A protein face built largely from β-strands poses an awkward chemical problem: its side chains are mostly exposed, and a binder must replace the water around them with partners that suit them at least as well. The site on the phosphocarrier protein HPr from Actinomycetes was such a face, mixing carboxylates, amides and hydroxyls with a few hydrophobic groups. The binder was an antibody Fv. All structures and outcomes here came from computational prediction and may not reflect real binding.

Target sequence: MTATRTVTIADPQGLHARPAADFVTASRDFECDLEIQVGDKSGNCKSLLSVLKLGIAHGTLVTLQATGADEERAVTELAELLGHQVQGTSSP

Starting design: VH: EVQLVESGGGLVKPGGSLKLSCAASGFDIDDSMLSWVRQTPEKRLEWVAMITVVKDRKYYPDSVKGRFTISRDNAKNTLYLQMSSLRSEDTAMYYCARVYQPLSFSYWGQGTLVTVSS VL: DIQMTQSPASQSASLGESVTITCLASQTIGSYLAWYQQKPGKSPQLLIYAASYLADGVPSRFSGSGSGTKFSFKISSLQAEDFVSYYCQQSGGSRPTFGGGTKLEIK

A model of the two together, with the target as the first chain:
């Protein structure tokens, strides 16, 4: 179905300004569709405006969800970029 | 405040069709993943459909795949479940739900009852 | 699909006691487990997500723990309103699945 990874944001600035731009740039290198969830809101990882609107701070728990051919690689690499992974089993 | 209100349930014969609606208020449905979850008469909870924000990707368990279709109309702020080829085991209370990370369900409607019986 | 075995199916307890409910997954699900409360005639309500995080507005007497395949849900100092049903739900596999539920009854 999809690949999923939950992480705690390690960057002291959260996902604002430069860290948000770096995350979006990295996200755009993958073919899969990529969502980032914070609570009950979701945003497109490949849209800087969407990521910034979520207001993600240091220490925030977020969940990446990827769908596509490179979905497992995408969540693995992006989770590593963002911070410390909560132990999870990705799908499919 | 977030509210989800299901409608469209009823009594149908096996093989029949039914379309459920879920009117959302207090949030824009285009900002969230959304789902349908059902509860059988035995009180078993079963996930039956999910729709994503990015490209409205749709997911189903094997038990309903090919028979059920989730969709949404962002202009009406409404989620739908089109059910076809209904079976007696589809008898349940059907809830719409807002997805919360990681793939849990934070807000549920009151449910709408679907009874499939000859 | 990942099977969730929830135990016990029913539990009796007194006001002020603590209870623990367990869910076992048929394969590892990391920390991707939620707990729900369901009052009679009502829809489920999310209590805990990601195994151990309390949902907004949930009293601190509710807690969750575990990772991998074994998860526990604890209610400390039971209140009258807590004697209802509880469900776990995994999202570590490709398809969310629920435990069979636990009905908590007052002694």
């Amino acid at each position: 179905m999809t690949a999923t990874r939950t992480v705690t944001i390690a960057d002291p600035q959260g996902l604002h300004a430069r860290p948000a731009a770096d995350f979006v740039t990295a996200s755009r290198d993958f073919e899969c569709d990529l969502e980032i969830q914070v609570g009950d809101k979701s945003g497109n990882c490949k849209s800087l405006l969407s990521v910034l609107k979520l207001g993600i701070a240091h220490g925030t728990l977020v969940t990446l969800q990827a769908t596509g051919a490179d979905e497992e690689r995408a969540v693995t690499e992006l989770a590593e970029l963002l911070g410390h992974q909560v132990q999870g089993t990705s799908s499919p | 405040e977030v509210q989800l209100v299901e409608s469209g349930g009823g009594l149908v014969k096996p093989g029949g069709s039914l379309k459920l609606s879920c009117a959302a208020s207090g949030f824009d449905i285009d900002d969230s993943m959304l789902s349908w979850v059902r509860q059988t008469p035995e009180k078993r909870l079963e996930w039956v459909a999910m729709i994503t924000v990015v490209k409205d990707r749709k997911y189903y368990p094997d038990s309903v795949k090919g028979r059920f279709t989730i969709s949404r109309d962002n202009a009406k702020n409404t989620l739908y479940l089109q059910m076809s080829s209904l079976r007696s085991e589809d008898t349940a209370m059907y809830y719409c739900a807002r997805v919360y990370q990681p793939l849990s369900f934070s807000y549920w409607g009151q449910g709408t009852l679907v009874t499939v019986s000859s | 699909d990942i099977q969730m075995t929830q135990s016990p199916a029913s539990q009796s307890a007194s006001l002020g006691e603590s209870v623990t409910i367990t869910c076992l997954a048929s394969q590892t699900i990391g920390s991707y487990l939620a707990w729900y409360q369901q009052k009679p005639g009502k829809s489920p309500q999310l209590l805990i997500y990601a195994a151990s995080y309390l949902a907004d507005g949930v009293p601190s007497r509710f807690s969750g723990s575990g990772s991998g395949t074994k998860f526990s849900f604890k209610i400390s100092s039971l209140q009258a309103e807590d004697f209802v049903s509880y469900y776990c739900q995994q999202s570590g596999g490709s398809r969310p699945t629920f435990g069979g539920g636990t009905k908590l009854e007052i002694k």

Binder residues are marked HC (heavy chain) or LC (light chain), and unmarked residues belong to the target. Numbering is sequential along each chain and follows no antibody scheme. Each trial was built on the working design, the best found up to that point, and compared with it.

## Trial 1: LC Ala55Tyr

LC Ala55, in CDR-L2, had no consistent contact with the target. With LC Ala55Tyr, predicted affinity rose. The tyrosine just grazed Asp40, while HC Met50 gained contact with Met1. The larger side chain may have helped fill the edge of the interface, although so light a touch hardly explained the gain. This variant became the working design.

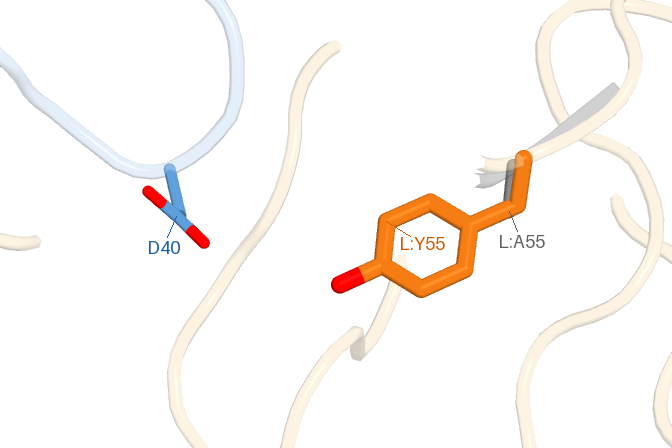
LC Ala55Tyr near Asp40, with the old side chain in gray, the new one in orange and the target in blue. Dashes in these pictures mark polar contacts in a single prediction; the text goes by what most predictions agree on, which may be fewer bonds.

## Trial 2: HC Val54Leu

HC Val54, in CDR-H2, rested against Asp33, Glu35 and Asn44, and its backbone hydrogen-bonded to Glu35. Versus the working design, HC Val54Leu was predicted to bind worse. Leucine kept those contacts, but HC Met33 lost touch with Glu35 and Gln37, and HC Met50 with Met1. The extra bulk probably shifted how the neighboring residues sat on the target.

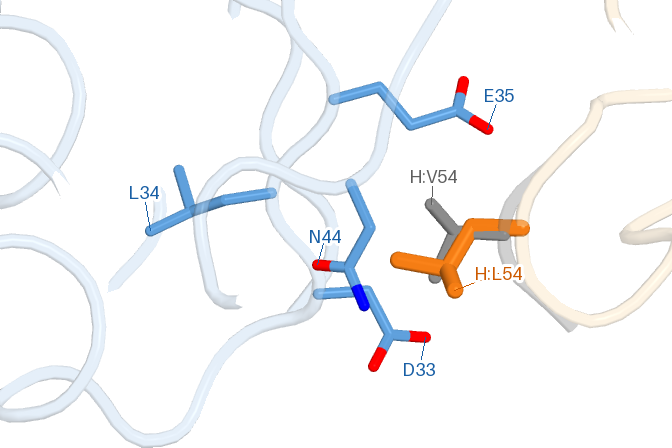
HC Val54Leu with target Asp33, Leu34, Glu35 and Asn44.

## Trial 3: HC Val54Ile

HC Val54Ile replaced the same valine, against Asp33, Glu35 and Asn44, with another β-branched residue. In the modelled complex, this variant bound less favorably than the working design. Isoleucine additionally reached Leu34, yet HC Met33 again parted from Glu35 and Gln37. Since both larger residues had this effect, size seemed a likelier cause than branching. Valine stayed.

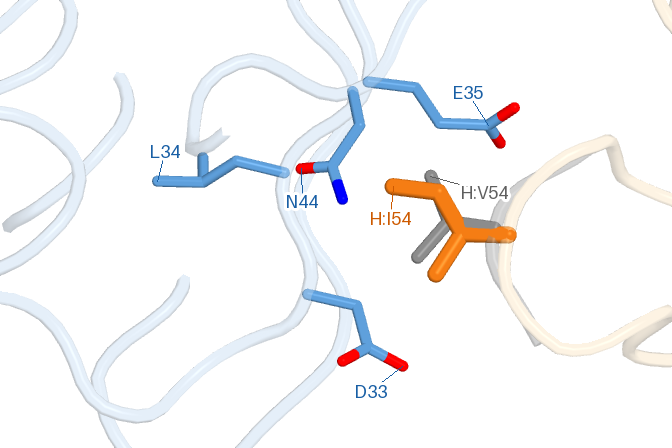
HC Val54Ile with target Asp33, Leu34, Glu35 and Asn44.

## Trial 4: HC Ser106Lys

HC Ser106, in CDR-H3, hydrogen-bonded to Asp40 and was replaced by lysine. The predicted outcome was a steep decline in binding. Lysine did form a salt bridge with Asp40, but HC Arg98 had already been paired with that carboxylate. A long cation may have crowded the arginine or cost too much to strip of water. Opposite charges alone did not guarantee a gain.

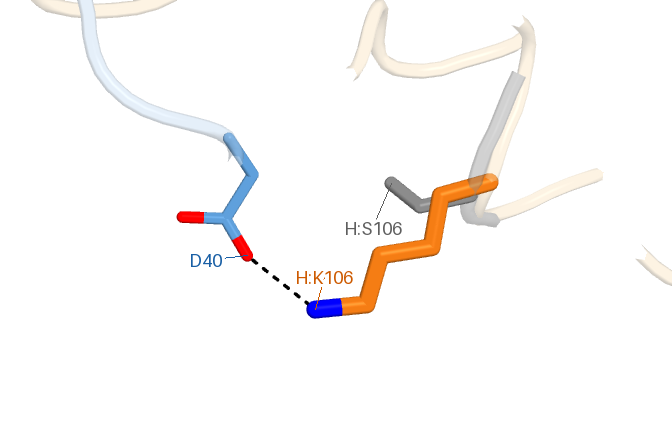
HC Ser106Lys beside target Asp40.

## Trial 5: HC Met50Glu

HC Met50, in CDR-H2, lay against Met1. The HC Met50Glu replacement decreased computed affinity. Glutamate only brushed Gln65, and the losses spread: HC Tyr59 left Met1, HC Gln101 no longer leaned on Thr63, and HC Ser106 lost its bond to Asp40. A carboxylate with no charged partner was probably a poor substitute for a flexible nonpolar chain.

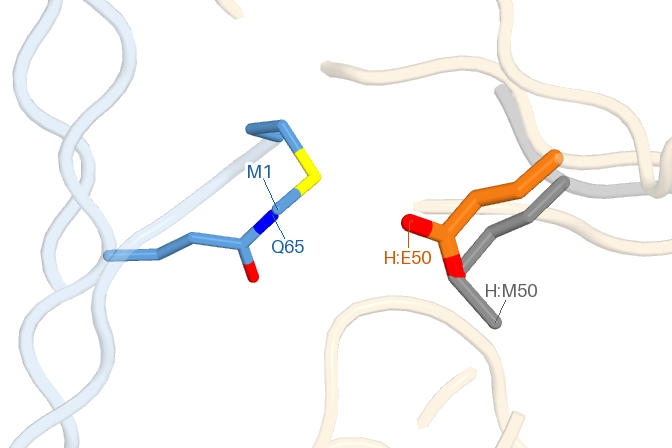
HC Met50Glu with target Met1 and Gln65.

## Trial 6: HC Asp31Asn

HC Asp31, in CDR-H1, made a backbone-to-backbone hydrogen bond with Ser42. When HC Asp31Asn was introduced, predicted binding held about steady. Asparagine made the same bond, which needed no side-chain atoms, so removing the charge apparently mattered little. The working design kept aspartate.

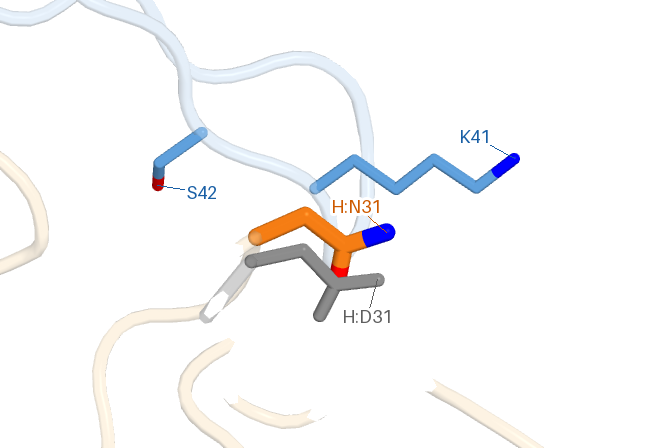
HC Asp31Asn with target Lys41 and Ser42.

## Trial 7: LC Tyr53Asp

LC Tyr53, in CDR-L2, covered part of Leu61. With LC Tyr53Asp, predicted affinity fell. Aspartate scarcely reached the leucine, and the heavy chain lost some contact with Met1 and Thr63. An aromatic ring can shield an exposed hydrophobic side chain from water, a service that a short, charged group presumably could not provide.

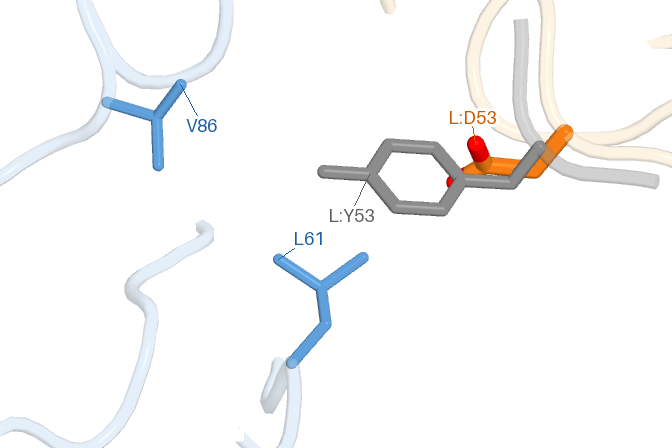
LC Tyr53Asp with target Leu61 and Val86.

## Trial 8: HC Leu103Asn

HC Leu103, in CDR-H3, pressed against Gln65. Versus the working design, HC Leu103Asn was predicted to bind better. Asparagine hydrogen-bonded to Gln37 and Gln65. An amide can both donate and accept hydrogen bonds, so it probably satisfied polar groups that leucine had merely covered. The gain came despite lost contacts, including HC Met50 with Met1 and the HC Val54 backbone bond to Glu35. The replacement was carried forward.

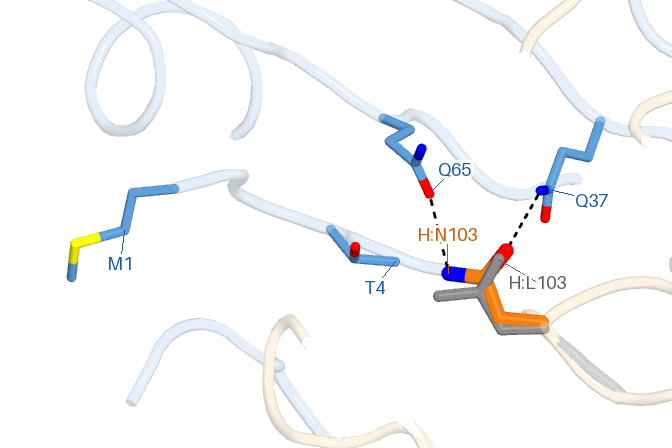
HC Leu103Asn with target Met1, Thr4, Gln37 and Gln65.

## Trial 9: HC Thr52Ser

HC Thr52, in CDR-H2, made only glancing contact with Glu35 and Gln65. In the modelled complex, the HC Thr52Ser variant bound about as favorably as the working design. Serine hydrogen-bonded to Glu35 and HC Val53 gained contact with Glu35 and Gly43, but HC Lys55 no longer lay against Asp33. These changes may have cancelled out. Threonine was retained.

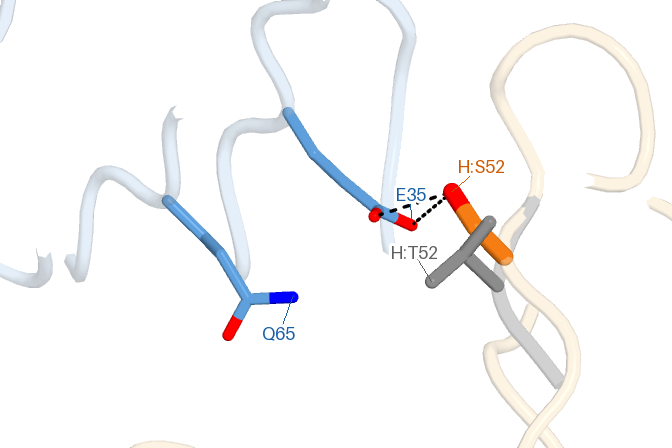
HC Thr52Ser with target Glu35 and Gln65.

## Trial 10: HC Val54Ile + LC Tyr53Pro

Two replacements were made together, at the valine touching Asp33, Glu35 and Asn44 and the tyrosine covering Leu61. The predicted outcome was a decline. Isoleucine again reached Leu34 and made the backbone bond to Glu35, while proline had no lasting target contact. Either could have contributed: isoleucine had already fared poorly alone, and proline, like aspartate, gave up the ring over Leu61. Neither was kept.

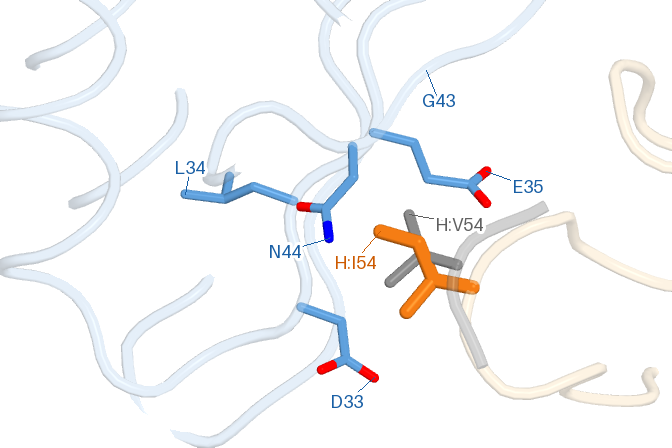
HC Val54Ile with target Asp33, Leu34, Glu35, Gly43 and Asn44.

## Trial 11: HC Gln101Val

HC Gln101, in CDR-H3, lay among Gln37, Val38, Leu61 and Val62. It hydrogen-bonded to the backbones of Gly39, Leu61 and Thr63, and to the Thr63 side chain. HC Gln101Val decreased computed affinity. Valine kept much of the close contact and the backbone-to-backbone bond with Gly39, but the bonds to Leu61 and Thr63 vanished. Glutamine's reach and amide tip were probably what suited this strand.

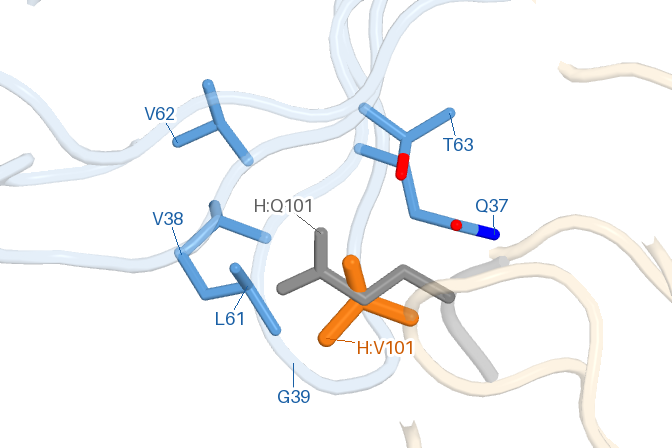
HC Gln101Val with target Gln37, Val38, Gly39, Leu61, Val62 and Thr63.

## Trial 12: HC Ser32Tyr + HC Arg57Tyr

HC Ser32, in CDR-H1, hydrogen-bonded to the Asp40 backbone. HC Arg57, in CDR-H2, formed a salt bridge with Asp33 and touched Thr67. When both became tyrosine, the prediction was tighter binding.

HC Tyr32 lay against Asp40 and Lys41, while HC Tyr57 hydrogen-bonded to Asp33 and covered both it and Thr67. HC Trp47 and HC Met50 regained contact with Met1, although HC Arg98 loosened its contact with Asp40. Broad rings may have repaid the lost polar interactions, but neither replacement was tested alone, so the credit could not be divided. Both joined the working design.

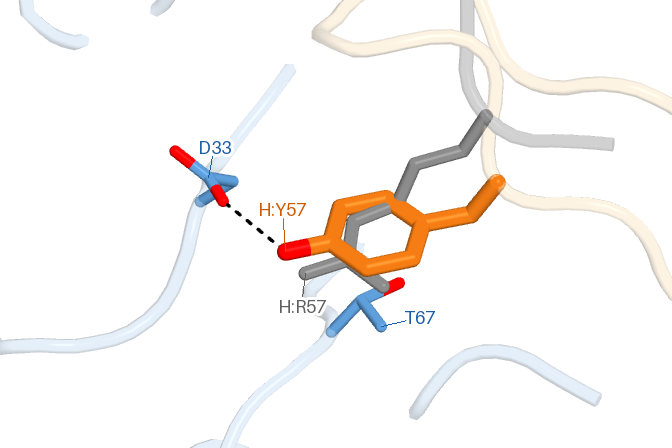
HC Arg57Tyr with target Asp33 and Thr67.

## Trial 13: HC Lys55Gly

HC Lys55, in CDR-H2, lay along Asp33 and formed a salt bridge with it. With HC Lys55Gly, predicted affinity fell sharply. Glycine made no stable contact, HC Asp56 came close to the like-charged Glu35, and HC Met33 lost Glu35 and Gln65. With HC Arg57 already gone, lysine had probably been the key counter-charge for this acidic patch. Glycine may also have loosened the loop.

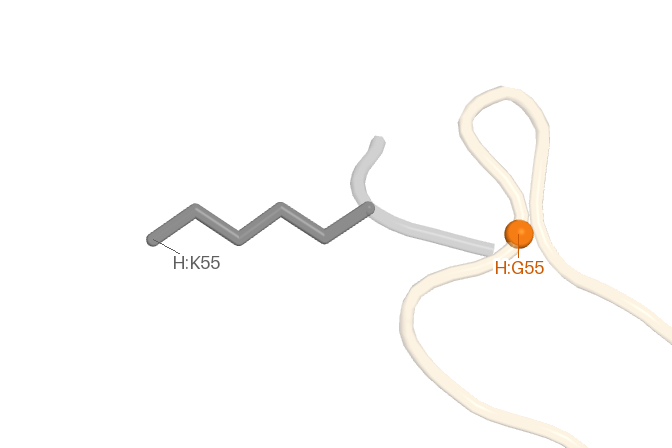
HC Lys55Gly, with the old binder laid onto the new pose and no target residue close enough to be drawn.

## Trial 14: HC Asn103Phe

In the working design, HC Asn103 now hydrogen-bonded to Thr4 and Gln65. Against that design, HC Asn103Phe was predicted to bind worse. The ring touched both residues but bonded to neither, and heavy-chain contacts with Met1 dwindled. Asparagine had thus outperformed both leucine and phenylalanine, suggesting that this spot favored a small polar group over hydrophobic bulk.

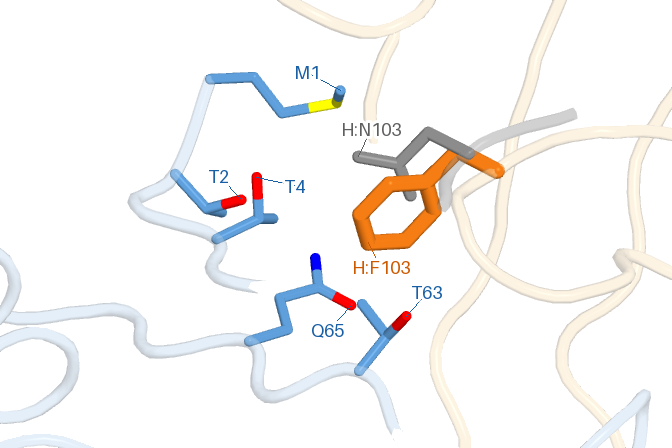
HC Asn103Phe with target Met1, Thr2, Thr4, Thr63 and Gln65.

## Trial 15: HC Met33Ile

HC Met33, in CDR-H1, spanned Glu35 and Gln65. In the modelled complex, the HC Met33Ile variant bound less favorably than the working design. Isoleucine touched only Glu35, while HC Asn103 lost its bond to Thr4 and LC Tyr49 left Leu61. The shorter, branched side chain probably lacked methionine's reach and flexibility.

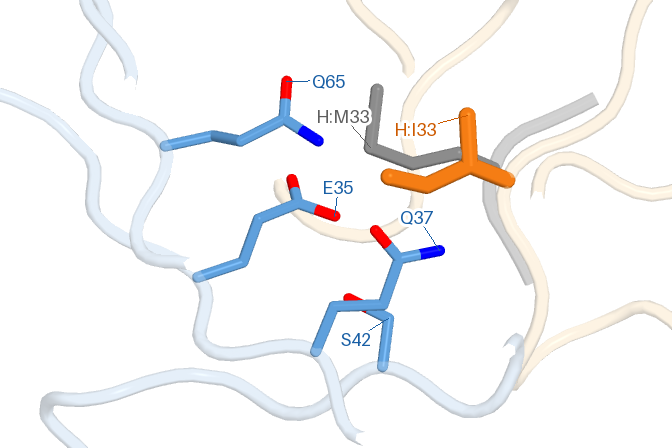
HC Met33Ile with target Glu35, Gln37, Ser42 and Gln65.

## Trial 16: HC Asp31Ala

HC Asp31, which by now touched Lys41 as well as bonding to the Ser42 backbone, was replaced by alanine. The predicted outcome was essentially no change. Alanine preserved both interactions. Together with the asparagine result, this suggested that the position contributed mainly through its backbone. Aspartate remained.

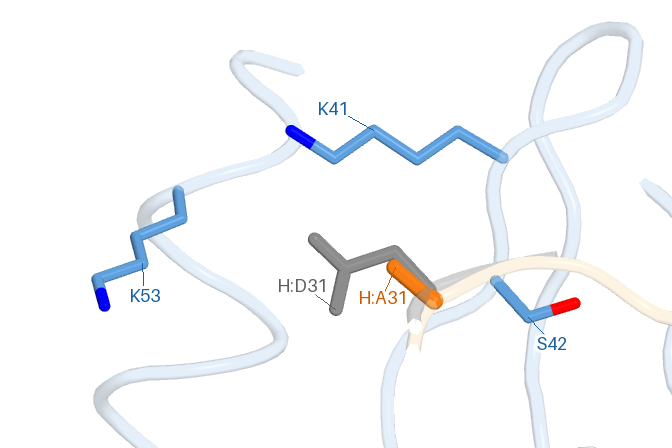
HC Asp31Ala with target Lys41, Ser42 and Lys53.

## What the predictions favored

The best design came from trial 12 and carried LC Ala55Tyr + HC Ser32Tyr + HC Arg57Tyr + HC Leu103Asn. It was predicted to bind far better than the starting design, and its interface was modelled with confidence.

Final design: VH: EVQLVESGGGLVKPGGSLKLSCAASGFDIDDYMLSWVRQTPEKRLEWVAMITVVKDYKYYPDSVKGRFTISRDNAKNTLYLQMSSLRSEDTAMYYCARVYQPNSFSYWGQGTLVTVSS VL: DIQMTQSPASQSASLGESVTITCLASQTIGSYLAWYQQKPGKSPQLLIYAASYLYDGVPSRFSGSGSGTKFSFKISSLQAEDFVSYYCQQSGGSRPTFGGGTKLEIK

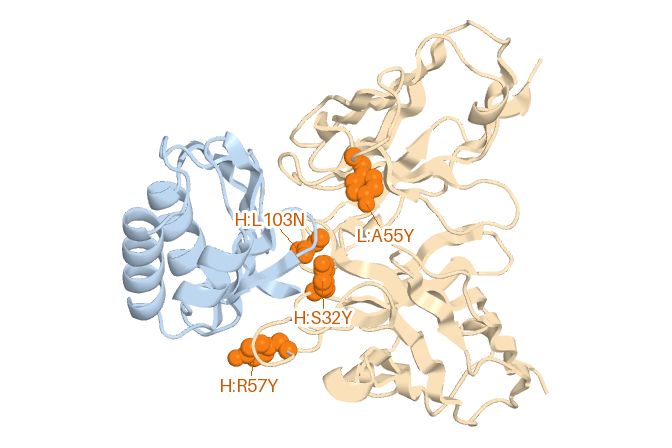
The whole final complex, with the target in pale blue, the binder in pale orange and side chains that differ from the start as orange spheres.

On the polar strands, the predictions favored amides: HC Gln101 bonding to Leu61 and Thr63, and HC Asn103 to Thr4 and Gln65. At the acidic residues, they favored a cation at HC 55 for Asp33 and a small hydroxyl at HC 106 beside the HC Arg98 salt bridge to Asp40. Tyrosine suited LC 53 over Leu61, LC 55 near Asp40 and, as a pair, HC 32 and HC 57. Flexible methionines suited HC 33, across Glu35 and Gln65, and HC 50, against Met1. HC 54 did best with compact valine, whereas HC 31 and HC 52 tolerated the small residues tried.

The predictions disfavored hydrophobic groups in place of the CDR-H3 amides, carboxylates facing Met1 or Leu61, extra bulk at HC 54, a shorter branched chain at HC 33, lysine at HC 106 and, just as strongly, glycine in place of HC Lys55.